A phenylalanine on one of the target's helices lies amid the binding site, with other hydrophobic side chains and several charged ones nearby. The target is a DNA-binding helix-turn-helix protein from Lachnospiraceae, or possibly one domain of it.

Target sequence: MEYPVLDAKATGARIKEIRKAYHIKVEEIARFMGFESDQAVYKWQRGDSLPTVDNLYALSRLFGTSVDDILRGSREKDESSSLPVYRDFYETKLAG

The starting design is a 64-residue minibinder that meets the site with its second and third helices: DEELFREVEELRLPAPDQELARNLADLIREKRRRVRAGRGTKRVEGQIEVLTRILRRAVARAQQ

This is the structural model for those sequences.
């Protein structure tokens, strides 16, 4: 009964990487989120905790990226890539 | 803020900065909707302040 999970350390590293690339200060992230201190953002970057769904949405707006660009998890391990046809079928039905 | 948006466009800042400028414009529109509806604006004003500061730094960096 195993299913994909988020990788907190990898996700935190992505947040730090994006923040530095866009010249955003940790305190500015905390202020954008409405946090009273920087602690939660540092915890995210260290991988000690994951942002909530609401936090991820706000991060995507602040960074100008998608939530998928921020998240890292077991889906990056391509263990079941034997069914690419599912994607094409699903996307075709949604567009049609 | 109108001056900031004009500078972002004139300097042709990189795509991430232009996306932040679009997000800032969206937040300003959201603030206006809240004012019209008589709703609180404190959180959206804080977010506007943060994005404005980030974009002003990006403009200043591009002008060096």
């Amino acid at each position: 009964m195993e299913y994909p999970v988020l990788d907190a350390k990898a996700t935190g590293a992505r947040i730090k990487e994006i923040r530095k690339a866009y010249h955003i200060k940790v305190e500015e992230i905390a202020r954008f989120m409405g946090f009273e201190s920087d602690q939660a953002v540092y915890k995210w970057q260290r991988g000690d905790s994951l942002p909530t769904v609401d936090n991820l949405y706000a991060l995507s707006r602040l960074f100008g990226t998608s939530v998928d660009d921020i998240l890292r998890g077991s889906r990056e391990k391509d263990e079941s890539s034997s069914l690419p046809v599912y994607r094409d079928f699903y996307e075709t039905k949604l567009a049609g | 803020d109108e001056e900031l948006f004009r500078e972002v466009e004139e300097l042709r800042l990189p795509a991430p900065d232009q996306e932040l400028a679009r997000n800032l414009a969206d937040l300003i529109r959201e603030k206006r909707r809240r004012v019209r509806a008589g709703r609180g604006t404190k959180r959206v004003e804080g977010q506007i302040e943060v994005l404005t500061r980030i974009l002003r730094r990006a403009v200043a960096r591009a002008q060096q």

All structures and outcomes here come from comparing computed predictions, and none has been measured. Each round makes one change to the binder and compares the result with the parent sequence, meaning the best design so far.

## Round 1: Arg57→Phe

Binder Arg57, on helix 3, forms a salt bridge with target Glu28 and a hydrogen bond to the backbone of target His23, while lying near the like-charged target Lys25. Is Arg57→Phe predicted to bind better or worse than the parent sequence?

Far worse; predicted binding drops sharply. The variant cannot be placed reliably on the target. A phenyl ring can supply neither polar interaction, which probably explains the loss.

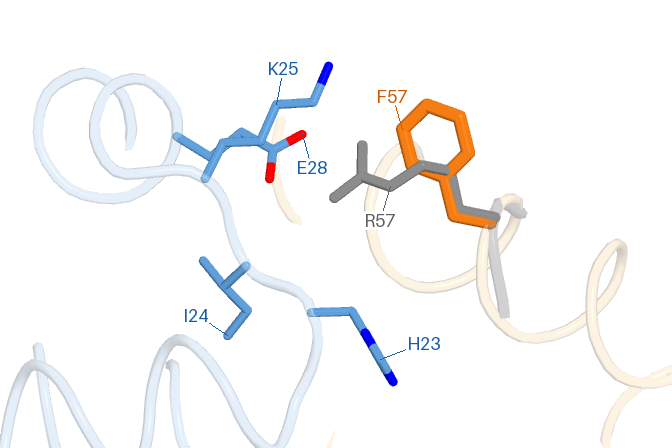
Arg57→Phe is overlaid on the parent's pose, with the old side chain gray, the new one orange, and target His23, Ile24, Lys25 and Glu28 blue. In every panel, a dashed line is a polar contact in that particular model; only those that persist from model to model count as bonds in the text.

## Round 2: Arg57→Lys

Arg57→Lys puts a different positive group where the binder meets target Glu28 and His23. Does modelled binding improve?

No, it declines. Lysine keeps the salt bridge and remains near target Lys25, but the His23 hydrogen bond disappears, as does one from binder Gln47 to the backbone of target Phe32. Charge alone seems insufficient: arginine's broad guanidinium group can serve neighboring partners more readily than lysine's amine.

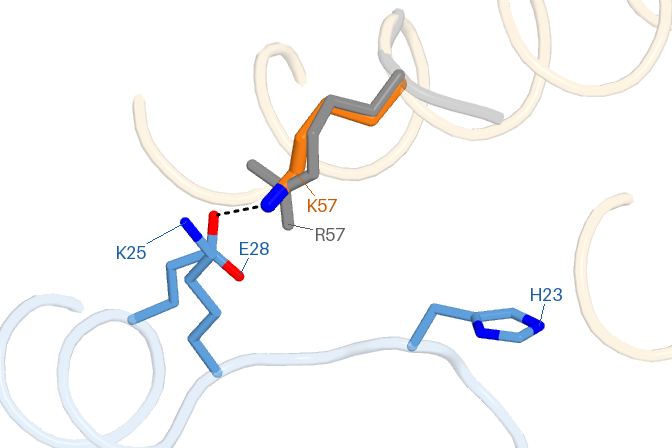
Arg57→Lys is shown with target His23, Lys25 and Glu28.

## Round 3: Ile54→Arg

Binder Ile54, on helix 3, rests against target Ile24. Would Ile54→Arg be a gain or a loss for predicted binding?

A loss. Arginine reaches target Tyr22 as well as Ile24. Binder Pro14 gains target Tyr86, Phe89 and Tyr90, while binder Pro16 leaves Tyr22. Despite the added contacts, a long, charged side chain probably fits this hydrophobic spot poorly.

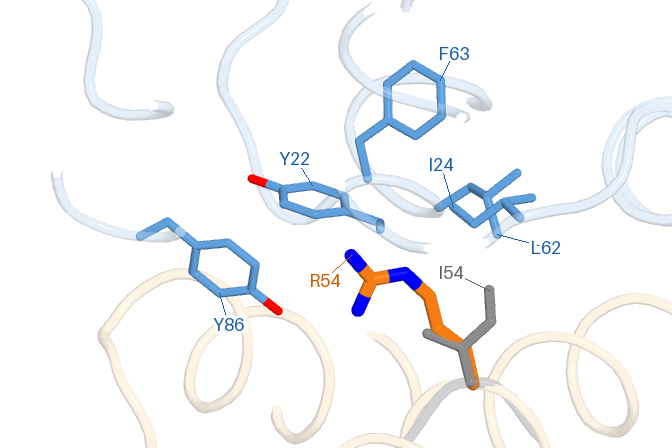
Ile54→Arg appears with target Tyr22, Ile24, Leu62, Phe63 and Tyr86.

## Round 4: Val50→Ala

On helix 3, binder Val50 nestles among target Glu28, Arg31 and Phe32. Should someone ordering Val50→Ala expect better or worse binding?

Worse; computed binding falls. Alanine retains only Phe32. Binder Leu20 also loses target Phe63, and binder Arg43 loses its hydrogen bond to the backbone of target Met33. Valine's branches likely fill space that a methyl group leaves empty.

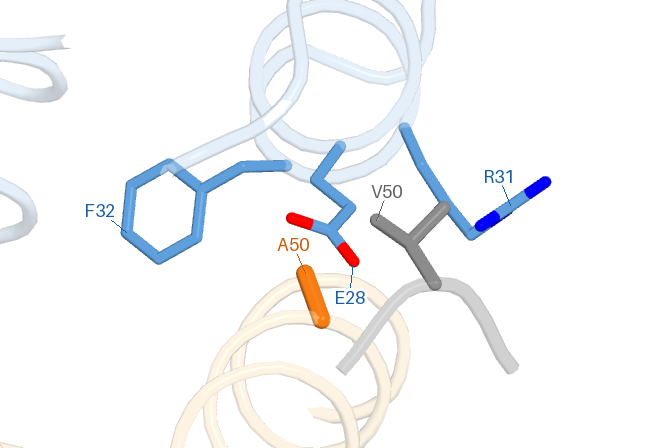
Val50→Ala is drawn beside target Glu28, Arg31 and Phe32.

## Round 5: Ile54→Tyr

Ile54→Tyr places an aromatic ring where the binder's isoleucine touches target Ile24. Is predicted binding improved over the parent sequence?

No, it declines steeply. No dependable arrangement of the complex emerges, so there are no new contacts to inspect. Together with the arginine result, this suggests limited room at position 54.

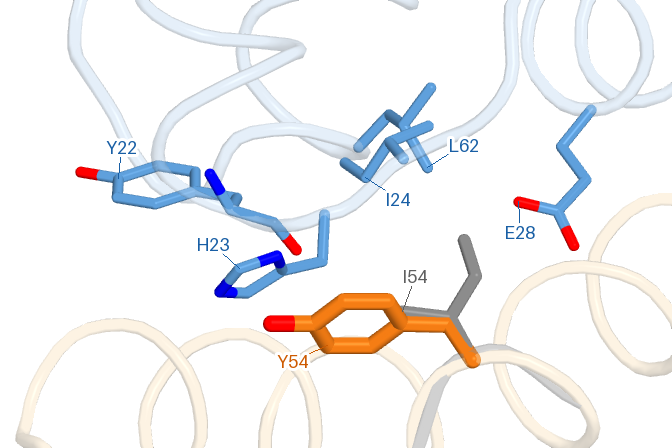
Ile54→Tyr is overlaid on the parent's pose near target Tyr22, His23, Ile24, Glu28 and Leu62.

## Round 6: Leu20→Met

Binder Leu20, on helix 2, lies against target Leu62 and Phe63. Is Leu20→Met a modelled gain or loss?

A gain, and the variant becomes the parent sequence. Methionine keeps those partners and adds target Tyr22. Binder Pro14 and Pro16 meet target Tyr86, and binder Asn23 gains a hydrogen bond to target Arg61. A flexible, unbranched side chain plausibly follows this hydrophobic surface farther than leucine can.

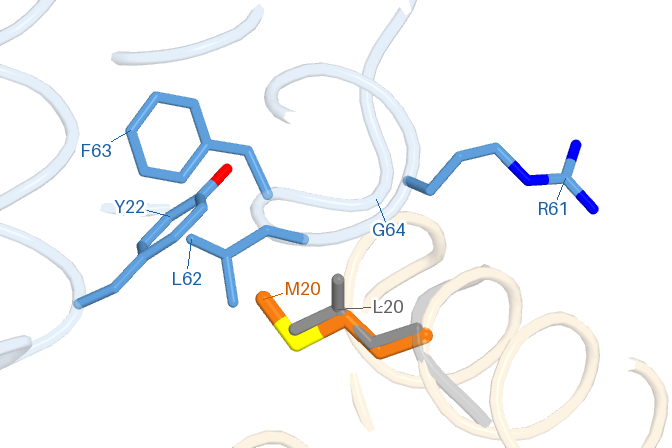
Leu20→Met is shown with target Tyr22, Arg61, Leu62, Phe63 and Gly64.

## Round 7: Ile54→Val

Ile54→Val shortens the binder side chain facing target Ile24 by one carbon. Is it expected to bind better or worse than the parent sequence, which now carries Met20?

Better; predicted binding improves, and Leu20→Met/Ile54→Val is carried forward. Valine still touches Ile24, while binder Pro16 loses target Tyr86. The contacts do not explain the gain, though a tight space would account for valine, arginine and tyrosine alike.

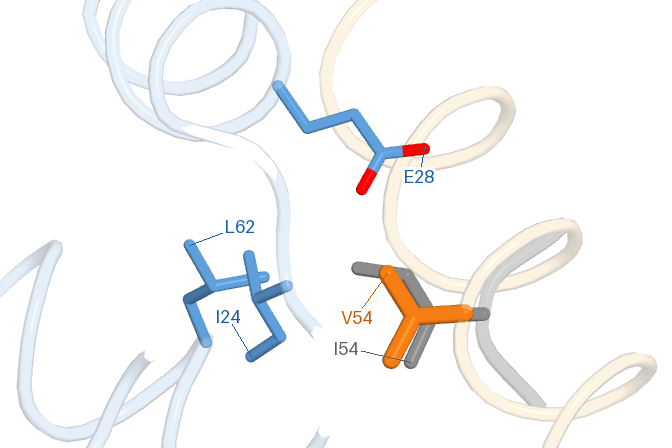
Ile54→Val appears beside target Ile24, Glu28 and Leu62.

## Round 8: Glu19→Gln

Binder Glu19, on helix 2, sits against Gly64 in a target loop. Does Glu19→Gln improve computed binding?

No, it is on a par, and the parent sequence stays. Glutamine keeps the Gly64 contact, although the binder shifts and its Pro14 leaves target Phe89. The negative charge appears dispensable here.

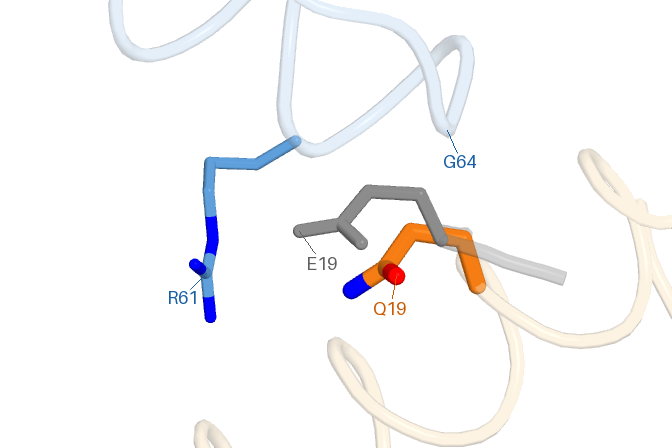
Glu19→Gln is drawn with target Arg61 and Gly64.

## Round 9: Arg57→Ile

In the parent sequence, Arg57 still links to target Glu28 and the backbone of target His23. Would Arg57→Ile bring a predicted gain or loss?

A large loss. The binder's placement becomes uncertain, as it does with phenylalanine. Both hydrophobic replacements lack the charge that lysine preserves, which may be why they cost so much.

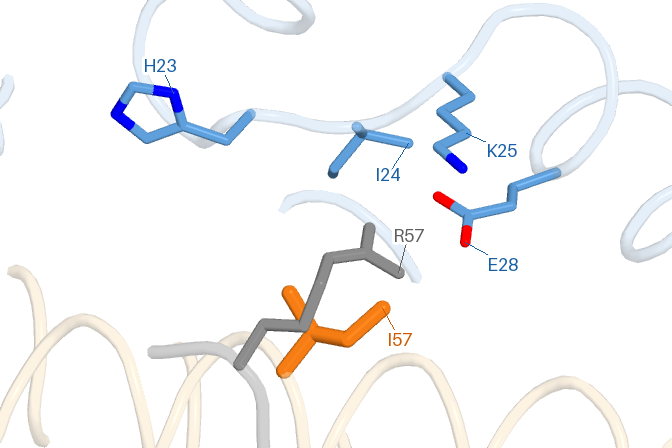
Arg57→Ile is overlaid on the parent's pose beside target His23, Ile24, Lys25 and Glu28.

## Round 10: Pro14→Leu

Binder Pro14, in the loop before helix 2, touches target Phe89. Does Pro14→Leu bind better or worse in the prediction?

Worse; modelled binding drops. Leucine finds no lasting partner, and target Tyr22 trades its contact with binder Pro16 for a hydrogen bond with binder Asp17. Proline's restricted backbone may hold the loop in a useful shape.

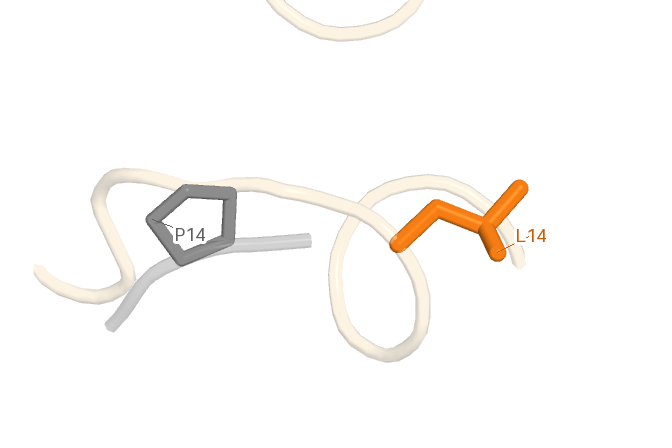
Pro14→Leu is shown with no target residue within drawing range.

## Round 11: Asp17→Leu

Binder Asp17, early in helix 2, only grazes target Tyr86. Compared with the parent sequence, does Asp17→Leu improve predicted binding?

No, it is about level, and the change is not kept. The binder repositions, its Leu17 meets target Tyr22, and its Arg61 hydrogen-bonds to target His23. A salt bridge between binder Glu49 and target Arg31 is lost, so the effects may cancel.

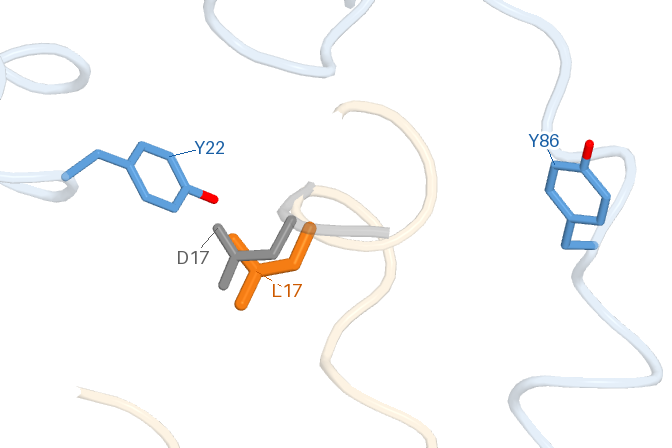
Asp17→Leu appears with target Tyr22 and Tyr86.

## Round 12: Asn23→Gln

Binder Asn23, on helix 2, leans on target Arg61 and hydrogen-bonds to its backbone. Is Asn23→Gln a gain or a loss for computed binding?

A large loss. Glutamine still touches that arginine but loses the hydrogen bond. The binder shifts, its Met20 leaving target Tyr22 and Phe63 and its Pro14 leaving target Phe89. The extra methylene probably carries the amide out of bonding position.

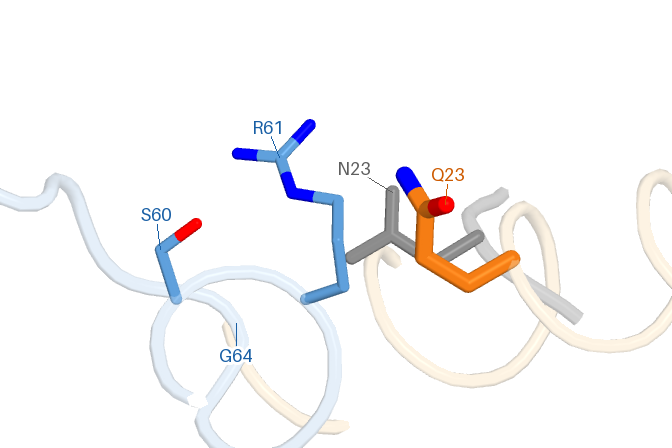
Asn23→Gln is drawn beside target Ser60, Arg61 and Gly64.

## Round 13: Ala62→Leu

Near the end of helix 3, binder Ala62 contacts target Phe89. Should Ala62→Leu be expected to bind better or worse?

Neither; predicted binding is about the same, so alanine stays. Leucine reaches target Tyr90 and Lys93 in addition to Phe89. Extra contact with this end of the target apparently adds little.

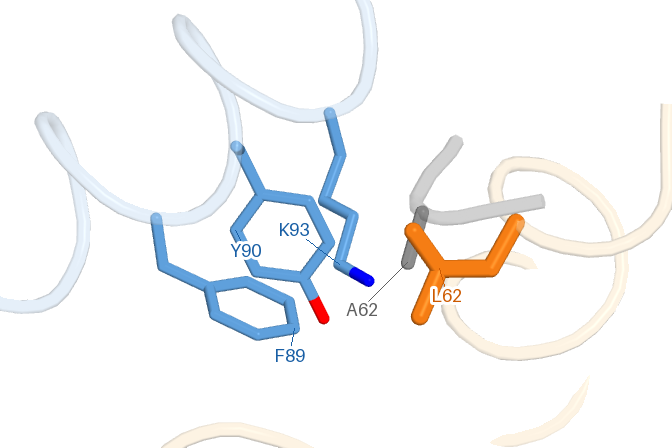
Ala62→Leu is shown with target Phe89, Tyr90 and Lys93.

## Round 14: Leu51→Ala

Binder Leu51, on helix 3, spans target Phe32 and Leu62. Does the Leu51→Ala version have improved modelled binding?

No, it declines greatly. Alanine loses Phe32 and only brushes Leu62, while binder Met20 loses target Tyr22. Removing most of the side chain likely leaves a cavity in the hydrophobic center of the interface.

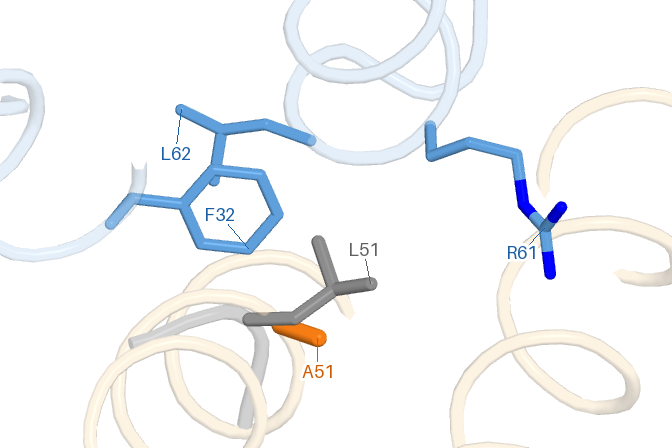
Leu51→Ala appears with target Phe32, Arg61 and Leu62.

## Round 15: Asn23→Asp

Asn23→Asp swaps the binder amide bonded to the backbone of target Arg61 for a similarly sized carboxylate. Is that a predicted gain or loss?

A large loss. Aspartate forms a salt bridge with that arginine but gives up the backbone bond. Binder Met20 loses target Tyr22 and Phe63, and binder Leu51 loses target Leu62. Taken with glutamine, this suggests that the position needs a hydrogen-bond donor of just asparagine's length.

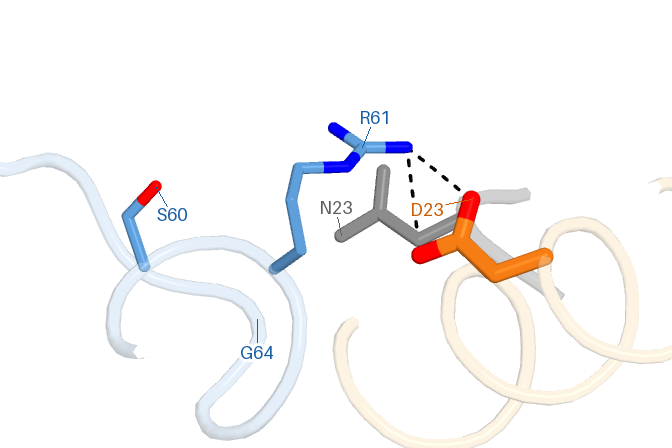
Asn23→Asp is shown beside target Ser60, Arg61 and Gly64.

## Round 16: Pro16→Met

Binder Pro16, at the start of helix 2, rests on target Tyr22. Is Pro16→Met computed to bind better or worse than the parent sequence?

Worse; predicted binding falls. Methionine keeps Tyr22 and adds target Thr65, but the binder moves and its Pro14 loses target Phe89. Proline's compact, rigid ring may seat the start of the helix better.

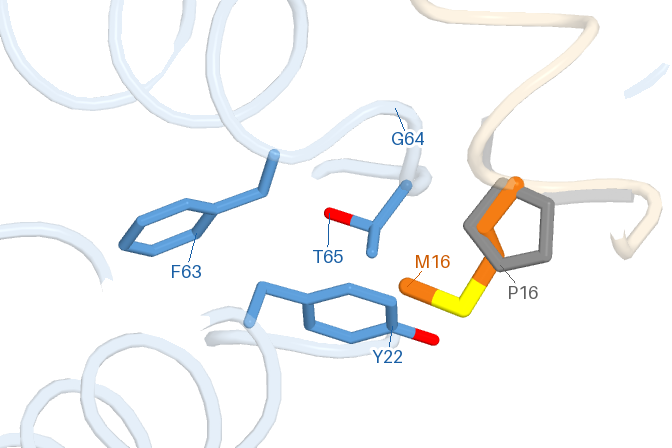
Pro16→Met is drawn with target Tyr22, Phe63, Gly64 and Thr65.

## Round 17: Met20→Phe

In the parent sequence, Met20 reaches from helix 2 to target Tyr22 and Phe63. Does Met20→Phe improve expected binding?

No, it declines. The ring keeps both partners and adds target Ile24, but the binder settles differently. Its Leu27 and Glu30 engage target Arg61 and its Val54 meets target Glu28, while its Pro14, Pro16 and Glu19 lose target Phe89, Tyr22 and Gly64, respectively. Methionine seems to adapt to this surface better than either a rigid ring or branched leucine.

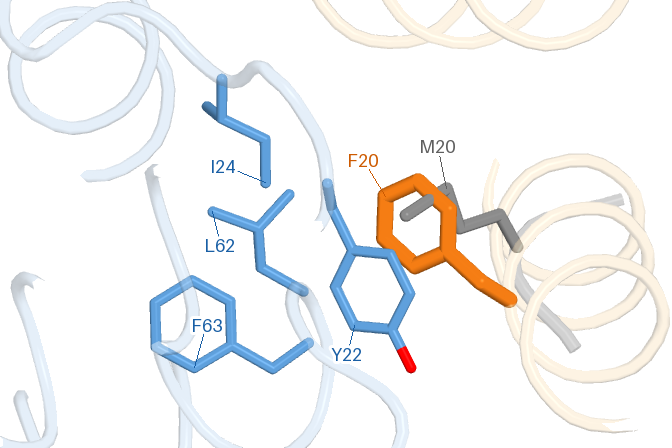
Met20→Phe appears among target Tyr22, Ile24, Leu62 and Phe63.

## Round 18: Ala62→Lys

Ala62→Lys puts a long, charged side chain where the binder touches target Phe89. Would it be a gain or a loss for modelled binding?

Neither one, and the parent sequence stands. Lysine makes no persistent contact, and binder Pro14 also leaves Phe89. As with leucine here, the result suggests that this patch contributes little.

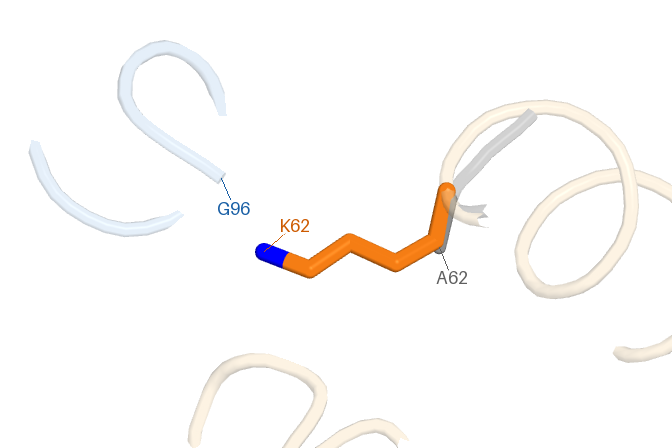
Ala62→Lys is shown with target Gly96.

## Round 19: Pro14→Tyr

Pro14→Tyr replaces the binder's loop proline, which touches target Phe89, with an aromatic residue. Should someone ordering it expect better or worse binding?

Worse; computed binding drops. Tyrosine has no stable partner and the binder shifts. As with leucine, binder Asp17 bonds to target Tyr22 while binder Pro16 leaves it. Other rounds lose the Phe89 contact at no evident cost, so loop shape is the likelier explanation.

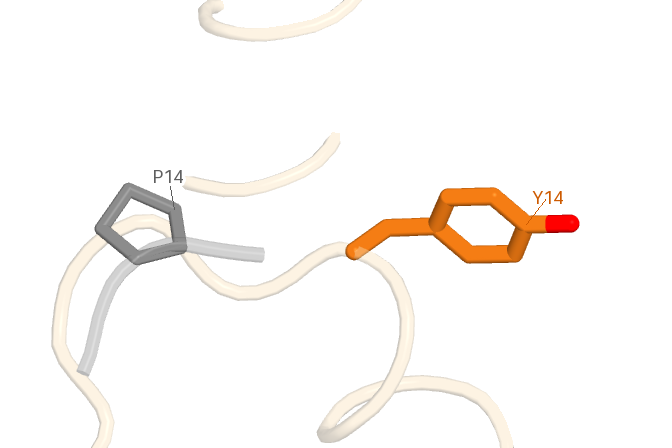
Pro14→Tyr appears with no target residue within drawing range.

## What the target wants

The best design overall carries Leu20→Met/Ile54→Val. It is predicted to bind far better than the starting design, and its interface is modelled with confidence.

Final sequence: DEELFREVEELRLPAPDQEMARNLADLIREKRRRVRAGRGTKRVEGQIEVLTRVLRRAVARAQQ

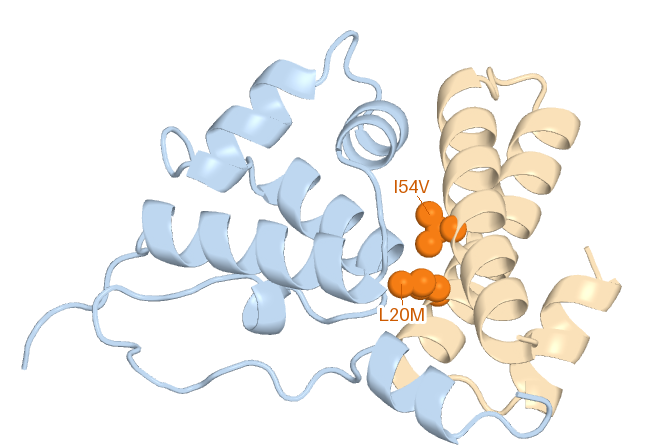
The final complex shows the target in pale blue and the binder in pale orange, with binder Met20 and Val54 as orange spheres.

The predictions favor a hydrophobic center with carefully sized side chains. Binder Val50 and Leu51 cover target Phe32 and its neighbors, and both need more bulk than alanine offers. Binder position 54 does best with a small valine against target Ile24, and position 20 with a flexible methionine against target Tyr22 and Phe63.

Around that center, they favor precise polar contacts: binder Arg57 to target Glu28 and the His23 backbone, and binder Asn23 to the backbone of target Arg61. Binder Gln47 also bonds to the target backbone at Phe32, though no round tests it directly. Proline is preferred at binder positions 14 and 16, while positions 17, 19 and 62 tolerate the changes tried.

The predictions argue against hollowing out the center, putting large side chains at binder position 54 or phenylalanine at 20, and treating lysine as a substitute for Arg57, or glutamine or aspartate for Asn23. Added contacts alone do not ensure better predicted binding, which appears to depend more on a close fit and on keeping the hydrogen bonds to the target's backbone.